# Nanobody design against an LpdD-like protein

The target was an LpdD-like chaperone-like domain-containing protein from Thermoanaerobacteraceae. The site spanned a proline-rich stretch of strand and loop, the alanine-rich end of a helix, and the C-terminal helix.

Target sequence: MVRTLTVTAGTGRYRIEVLTTLTAEGLIVQILGGEKPHVGAVALALPRPSLSSPGKLRASTTVVPLYGHRDDEIARPAAEKLAVACAQPVVVVAGVHIEAATREDIEILVANVSEAVEELTRLVAAEQSRK

Starting nanobody (VHH): QVQLQESGGGLVQPGGSLRLSCAASGRTDGILYASWFRQAPGKEREFVATALYIPGYIFYADSVQGRFTVSRDNAKNTVYLQMNSLKPEDTAVYYCAINQLSRTGGQTTYWGQGTQVTVSS

Predicted structure:
Amino acid sequence: MVRTLTVTAGTGRYRIEVLTTLTAEGLIVQILGGEKPHVGAVALALPRPSLSSPGKLRASTTVVPLYGHRDDEIARPAAEKLAVACAQPVVVVAGVHIEAATREDIEILVANVSEAVEELTRLVAAEQSRK
Amino acid sequence: QVQLQESGGGLVQPGGSLRLSCAASGRTDGILYASWFRQAPGKEREFVATALYIPGYIFYADSVQGRFTVSRDNAKNTVYLQMNSLKPEDTAVYYCAINQLSRTGGQTTYWGQGTQVTVSS
């Protein structure tokens, strides 16, 4: 069965939603928010053994940004963290927009995404324990 | 808490085969992946293989590729290492490791105590 989870973080113009579909062999994740949610980047992260940290995983990641968007700065870290934490393939579509965003605005959005990804990891763990 | 018990080690001639088992007991839900490592006398513990719980994601060290096969029996919470075409340089203590996802989203690594494999004439 396909299950879905939704996590939110931040408020106002910095609010983001993380919509996740759990499959038998991977996570499909949408990170949307700000003033104009859209499709800004796609990241696919595949877990593999880490040579530098024996017994741990790392991610091999492919990122496709759309022209005029910087959502790869959101999509890549989220995909990599989830793939390692959940030991499965993860695809992230990110689209978070604030008009004329400053560097500080971007830092706030990234922090909110990080918070949501941590909560998503906990929820995925809980779903896997129900099986 | 997960406890791991390896078995199946022993003495074998070059070219022979052994099958190692790693049985997990205790709390076994949330297992994300399992690995095999080995340690020869005087050397660092080295990677042998990792199998993710997700089918089709199995990784081997170059030195064992094509000779060793990892498999899992999820109903028995057991991971296997089939070792074929064994060579003297495969002599080592073999350890299994299991990584488990906690309900809080963290991971814990559990190690077995090891099983000796000796390849000698």

All structures were modelled, so every effect on binding is a prediction rather than a measurement. Residues are numbered sequentially along each chain, without an antibody scheme.

Initially, binder Phe47, Thr50 and Phe59 gathered around target Pro49, with binder Tyr33, Phe37 and Leu52 covering the nearby surface. CDR1 and CDR3 reached both helices. Each variant was built from and compared with the baseline, the best design up to that point.

1. Leu32→Ile/Leu52→Ile/Phe59→Leu/Arg103→Trp altered all three CDRs. Leu32 had rested on target Cys86 and Ala87, Leu52 on Pro47 and Leu57, and Phe59 on Arg48 and Pro49, while Arg103 grazed the C-terminal helix. The variant ranked far lower. It had no reliable pose, so the cause was unclear, although even conservative swaps can spoil a hydrophobic fit.

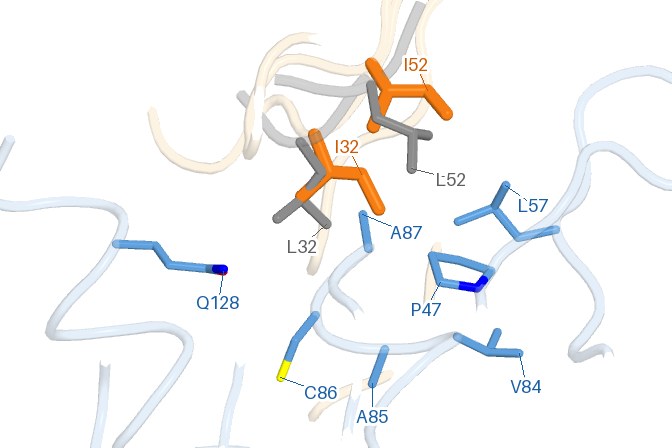
Leu32→Ile and Leu52→Ile (old side chains gray, new ones orange) near target Pro47, Leu57, Cys86 and Ala87 (blue). Dashes in these pictures mark polar contacts in a single prediction; the description keeps to bonds found in a majority of the models.

2. Ser102→Leu enlarged a CDR3 residue that lightly touched target Ala125. The mutation was predicted to be beneficial and entered the baseline. Leucine still only brushed Ala125, but neighbouring binder Arg103 gained a hydrogen bond to target Ser129. The benefit may therefore have been indirect, through the positioning of the loop.

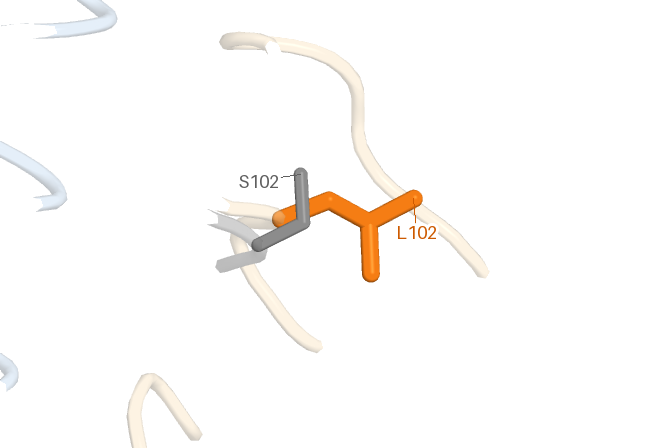
Ser102→Leu, with no target residue near enough to be drawn.

3. Leu32→Met/Tyr33→Trp/Pro55→Asn/Gln107→Met replaced two residues hydrogen-bonded to the target backbone: Tyr33 to Gly55, and Gln107 to Val84 and Ala85. Tyr33 also lay against target Leu57 and Ala87, Leu32 against Cys86 and Ala87, and Pro55 against Glu25. The modelled interface deteriorated sharply, leaving no dependable pose. Tryptophan's bulk or the removal of hydrogen-bonding groups could have contributed.

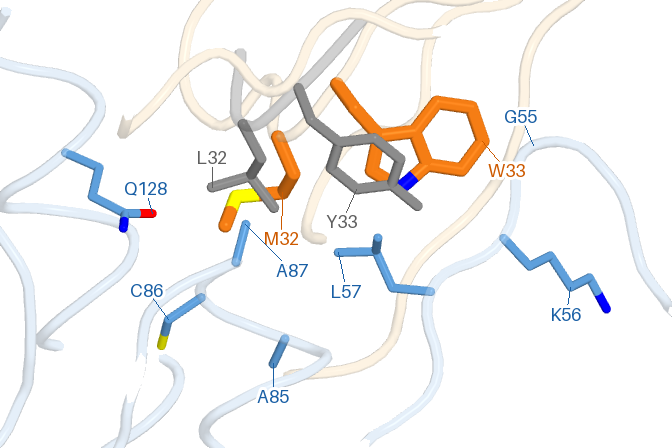
Tyr33→Trp and Leu32→Met beside target Gly55, Leu57, Cys86 and Ala87.

4. Asp29→Met/Tyr33→Asp/Leu101→Ile/Leu102→Gly changed CDR1 and CDR3. Asp29 had hydrogen-bonded to target Ser129, Tyr33 had engaged Gly55, Leu57 and Ala87, and both leucines had met Ala125, Leu102 only faintly. This variant was predicted to bind much more weakly and could not be placed with confidence. A short, charged aspartate was probably a poor substitute for a ring on nonpolar surface, though its effect was not isolated.

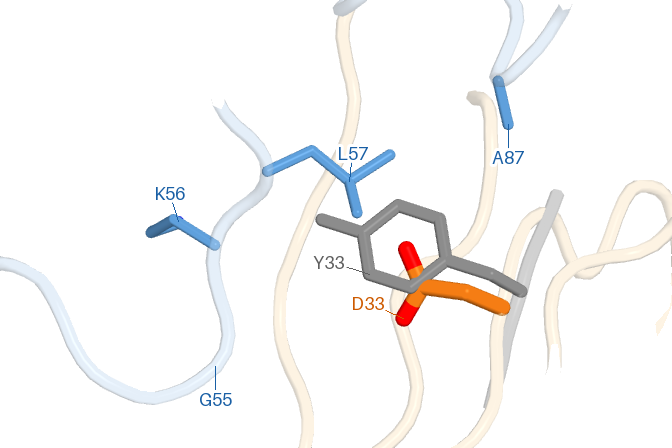
Tyr33→Asp with target Gly55, Lys56, Leu57 and Ala87.

5. Asp29→Ser removed the charge from a side chain hydrogen-bonded to target Ser129. The change was predicted to be neutral, and the baseline kept Asp29. Serine bonded to the Ser129 backbone, suggesting that a small, uncharged polar group could serve here. Elsewhere, binder Leu101 picked up packing on target Gln128, while binder Arg103 lost its bond to Ser129.

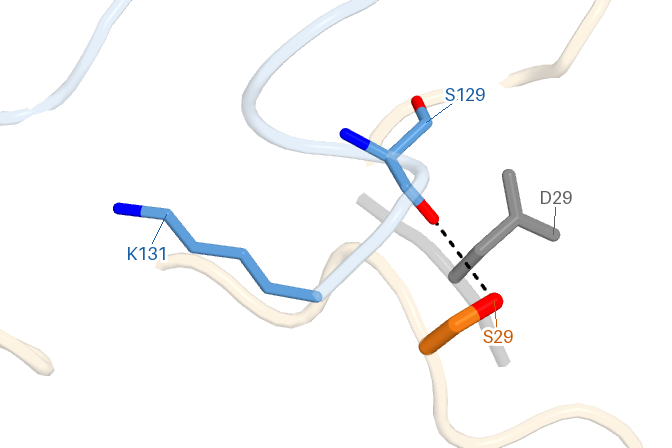
Asp29→Ser next to target Ser129 and Lys131.

6. Asp29→Ser/Pro55→Thr/Leu101→Ser/Thr104→Asp combined that mutation with three others. Asp29 had bonded to target Ser129, Pro55 had leaned on Glu25 and Leu101 on Ala125, and Thr104 had skimmed Arg122. The modelled interface improved, and all four mutations were carried forward. Ser29 bonded to the target Ser129 backbone and Thr55 met Pro89, whereas Ser101 and Asp104 made only light contact. Binder Gly30 gained a backbone-to-backbone hydrogen bond with target Lys131, Leu32 packed against Gln128, and Gln107 against Ala85. Binder Tyr33 and Asn99 lost their bonds to target Gly55, and Tyr57 left Pro89. Closer engagement of the target's C-terminus may have outweighed those losses.

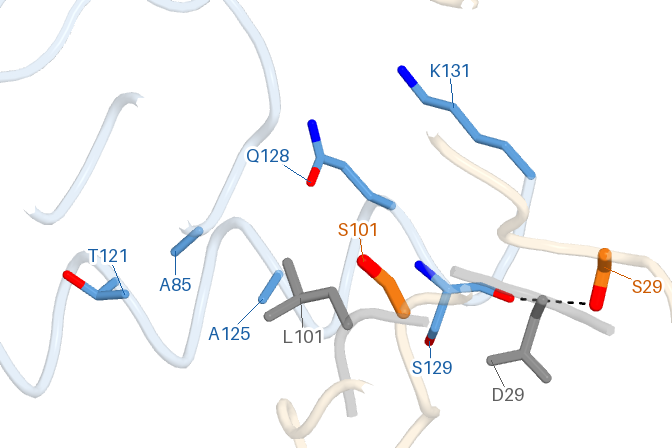
Leu101→Ser and Asp29→Ser along target Ala125, Gln128, Ser129 and Lys131.

7. Leu32→Asn/Ile54→Val/Thr55→Leu/Leu102→Met came next. Leu32 had packed against target Ala87 and Gln128, Ile54 against Gln88, and Thr55 against Pro89, with Leu102 loosely touching the C-terminal helix. The set was predicted to destabilize the complex greatly. Val54 and Leu55 kept their partners and added target Glu25, but Asn32 scarcely reached the target, and binder Leu52 lost its packing on target Pro47. A polar residue in place of Leu32 was a plausible contributor.

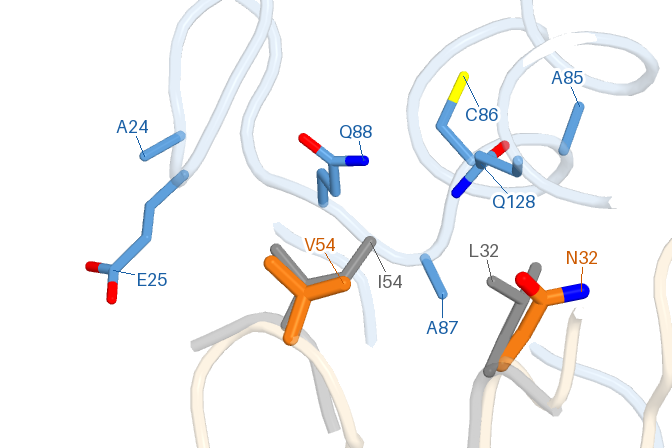
Ile54→Val and Leu32→Asn near target Glu25, Ala87, Gln88 and Gln128.

8. Leu52→Arg changed only the CDR2 residue seated on target Pro47 and Leu57. Predicted binding was far weaker, and no trustworthy pose emerged. This nonpolar patch probably could not accommodate a long, charged side chain, which is costly to take out of water.

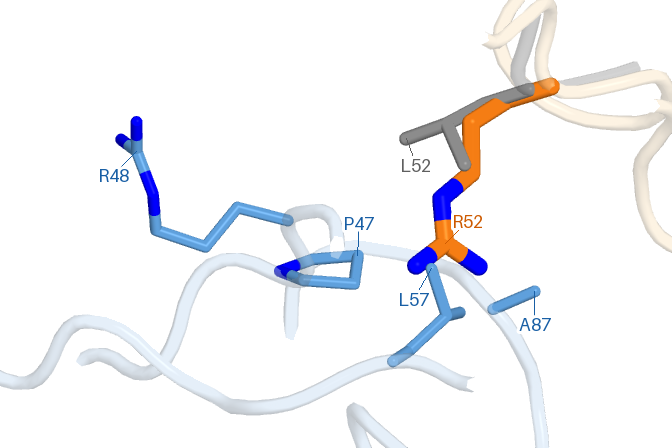
Leu52→Arg, overlaid on the earlier design's pose, with target Pro47, Arg48, Leu57 and Ala87.

9. Leu32→Ile/Leu52→Tyr/Thr55→Asp/Gly105→Ile spanned all three CDRs. Leu32 had contacted target Ala87 and Gln128, Leu52 had covered Pro47 and Leu57, Thr55 had met Pro89, and Gly105 had just reached Arg122 and Ala125. The combination was predicted to be strongly deleterious. Without a reliable pose, crowding by the larger Tyr52 remained only one possible explanation.

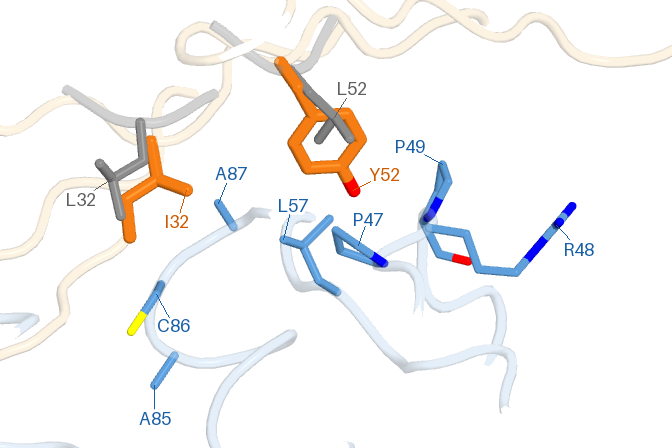
Leu32→Ile and Leu52→Tyr, overlaid on the earlier design's pose, near target Pro47, Leu57 and Ala87.

10. Ser29→Asp/Thr55→Pro/Ser101→Leu/Leu102→Ser restored the starting sequence except for Asp104. Ser29 had bonded to the target Ser129 backbone, Thr55 had rested on Pro89, and the two CDR3 residues had brushed the C-terminal helix. The variant ranked far below the baseline. Several original contacts returned, including the bonds to target Gly55, but the binder lost Ser29's bond, Gly30's bond to Lys131 and Leu32's packing on Gln128. Asp104 alone was apparently not enough to hold the C-terminal contacts.

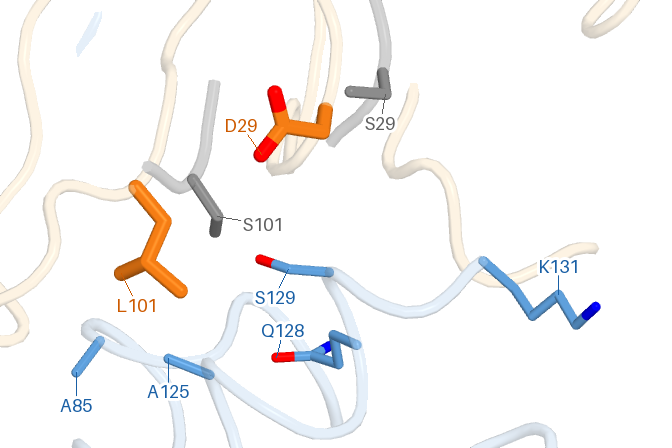
Ser101→Leu and Ser29→Asp beside target Ala125, Gln128, Ser129 and Lys131.

11. Leu32→Trp/Tyr33→Ile/Ile54→Ser/Gly105→Met redistributed bulk. Leu32 had lain on target Ala87 and Gln128, Tyr33 on Lys56, Leu57 and Ala87, and Ile54 on Gln88, while Gly105 sat at the edge of the C-terminal helix. The modelled interface deteriorated severely. The nanobody shifted, with Ser54 bonding to the target Ala87 backbone and Met105 reaching Thr121, while Ile33 retained only Leu57. Hydrogen bonds to target Ala85, Ser129 and Lys131 disappeared, and the new contacts apparently did not compensate.

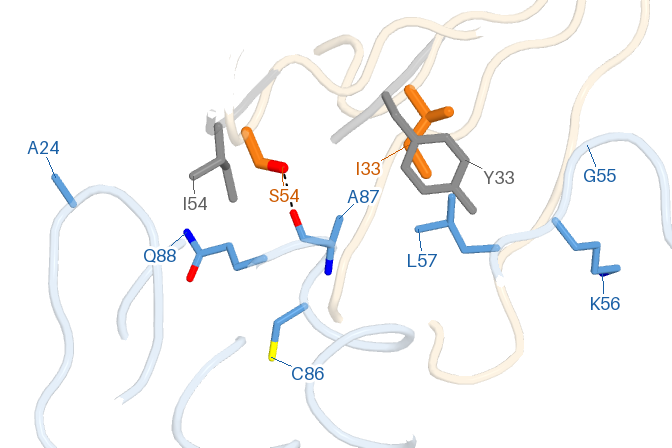
Ile54→Ser and Tyr33→Ile with target Lys56, Leu57, Ala87 and Gln88.

12. Tyr33→Arg/Phe59→Tyr altered two aromatic residues, the first packed against target Lys56, Leu57 and Ala87 and the second against Arg48 and Pro49. The pair was predicted to weaken binding greatly, and the pose became uncertain. A positive charge near target Lys56 may have been unfavourable, but the added hydroxyl at binder position 59 could also have mattered.

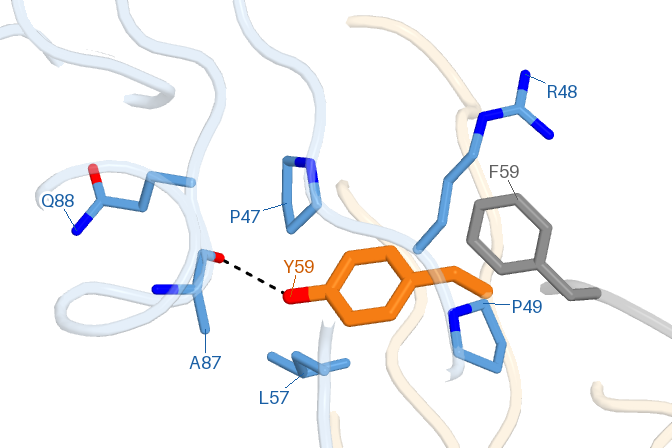
Phe59→Tyr near target Pro47, Arg48 and Pro49.

13. Phe59→Gln/Leu102→Trp/Arg103→Gln/Gln107→Asp mainly affected CDR3. Phe59 had covered target Arg48 and Pro49, Leu102 and Arg103 had grazed Ala126 and Ser129, and Gln107 had packed against Ala85 and bonded to its backbone. The result ranked much lower. The Gln103 backbone bonded to target Ser129, but Gln59 kept only Pro49, and Asp107 left Ala85. Aspartate is shorter than glutamine and cannot donate a side-chain hydrogen bond to a backbone carbonyl, which may explain that last loss.

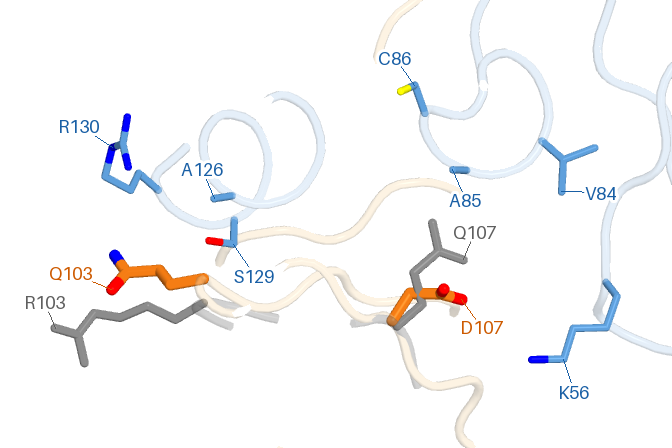
Arg103→Gln and Gln107→Asp with target Lys56, Ala85, Ala126 and Ser129.

14. Ile54→Pro/Ser101→Val changed one residue resting on target Gln88 and another that lightly touched Ala125, Gln128 and Ser129. The variant was predicted to bind more tightly and became the baseline. Binder Pro54 packed against target Ala87 and Gln88, and Val101 against all three helix residues. Binder Thr55 moved from target Pro89 to Glu25, while Leu32 and Tyr33 gave up Ala87. Compact nonpolar side chains seemed to fit these surfaces, although neither mutation was tested alone.

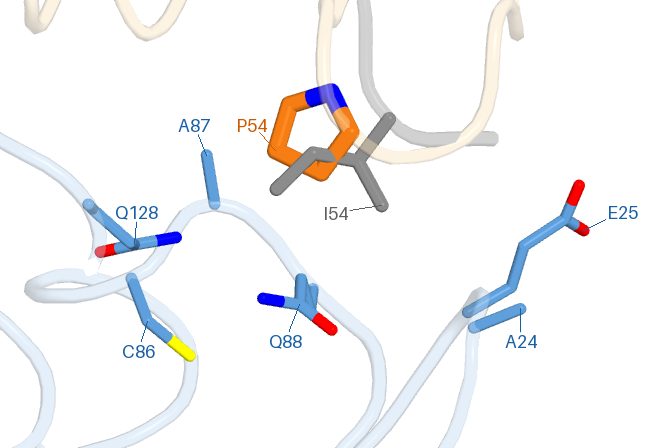
Ile54→Pro beside target Glu25, Ala87 and Gln88.

15. Gly30→Phe/Tyr33→Arg/Asn99→Lys/Arg103→Ser revisited CDR1 and CDR3. Gly30 had shared a backbone hydrogen bond with target Lys131, and Tyr33 had covered Lys56 and Leu57. Asn99 had faintly touched target Gly55, and Arg103 had skimmed Ala126 and Ser129. A large destabilization of the complex was predicted, with no convincing pose. Losing glycine's backbone freedom or placing positive charges near target Lys56 might have been responsible.

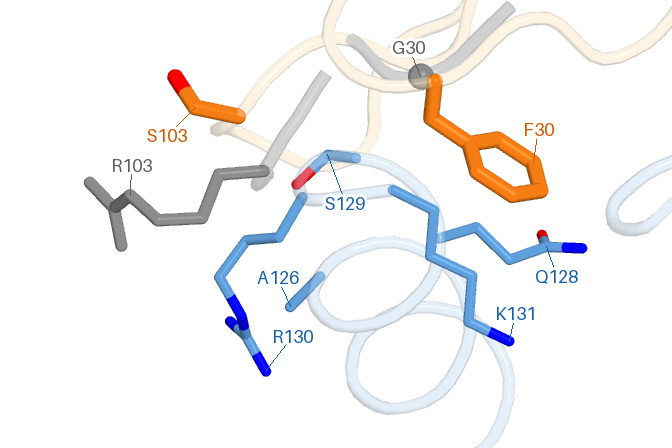
Gly30→Phe and Arg103→Ser, overlaid on the earlier design's pose, near target Ala126, Ser129 and Lys131.

## Final design

Variant 14 was the best overall and ranked far higher than the starting nanobody, with a confidently modelled interface. It carried Asp29→Ser/Ile54→Pro/Pro55→Thr/Leu101→Val/Ser102→Leu/Thr104→Asp.

Final sequence: QVQLQESGGGLVQPGGSLRLSCAASGRTSGILYASWFRQAPGKEREFVATALYPTGYIFYADSVQGRFTVSRDNAKNTVYLQMNSLKPEDTAVYYCAINQVLRDGGQTTYWGQGTQVTVSS

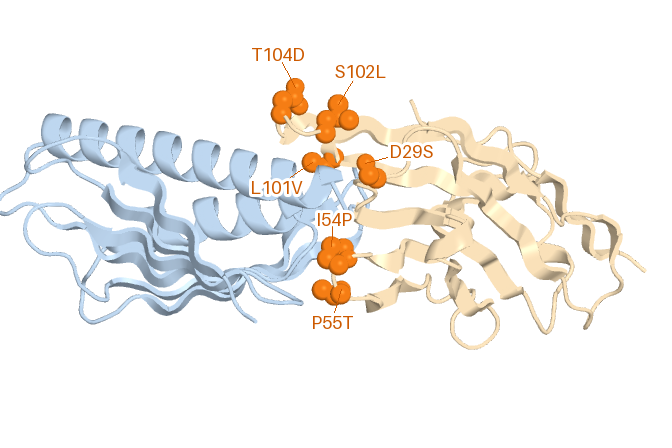
The whole final complex, with the target pale blue, the binder pale orange and the side chains that differ from the start as orange spheres.

## What the predictions favoured

The predictions favoured keeping the binder's hydrophobic centre: Leu52 on target Pro47 and Leu57, Tyr33 on Lys56 and Leu57, and Phe59 on Arg48 and Pro49, supported by the unmutated Phe37, Phe47 and Thr50. Every variant that changed binder Leu32, Tyr33, Leu52, Phe59 or Gln107 ranked far lower, although only Leu52 was mutated alone.

Around that centre, the models favoured compact nonpolar side chains, with binder Pro54 on target Ala87 and Gln88 and binder Val101 on the C-terminal helix. Leucine suited binder position 32, against target Gln128, and outranked serine at 102. The polar anchors were hydrogen bonds to the target backbone, from a small Ser29 to Ser129, from Gly30 to Lys131, and from the long Gln107 to Ala85.

The predictions argued against arginine at binder position 52 and, less directly, against charge at 33 or reshaping the other central residues. Extra hydrogen bonds to target Gly55 appeared in several much poorer variants, so they did not seem worth trading for central packing or the backbone bonds at the helix ends.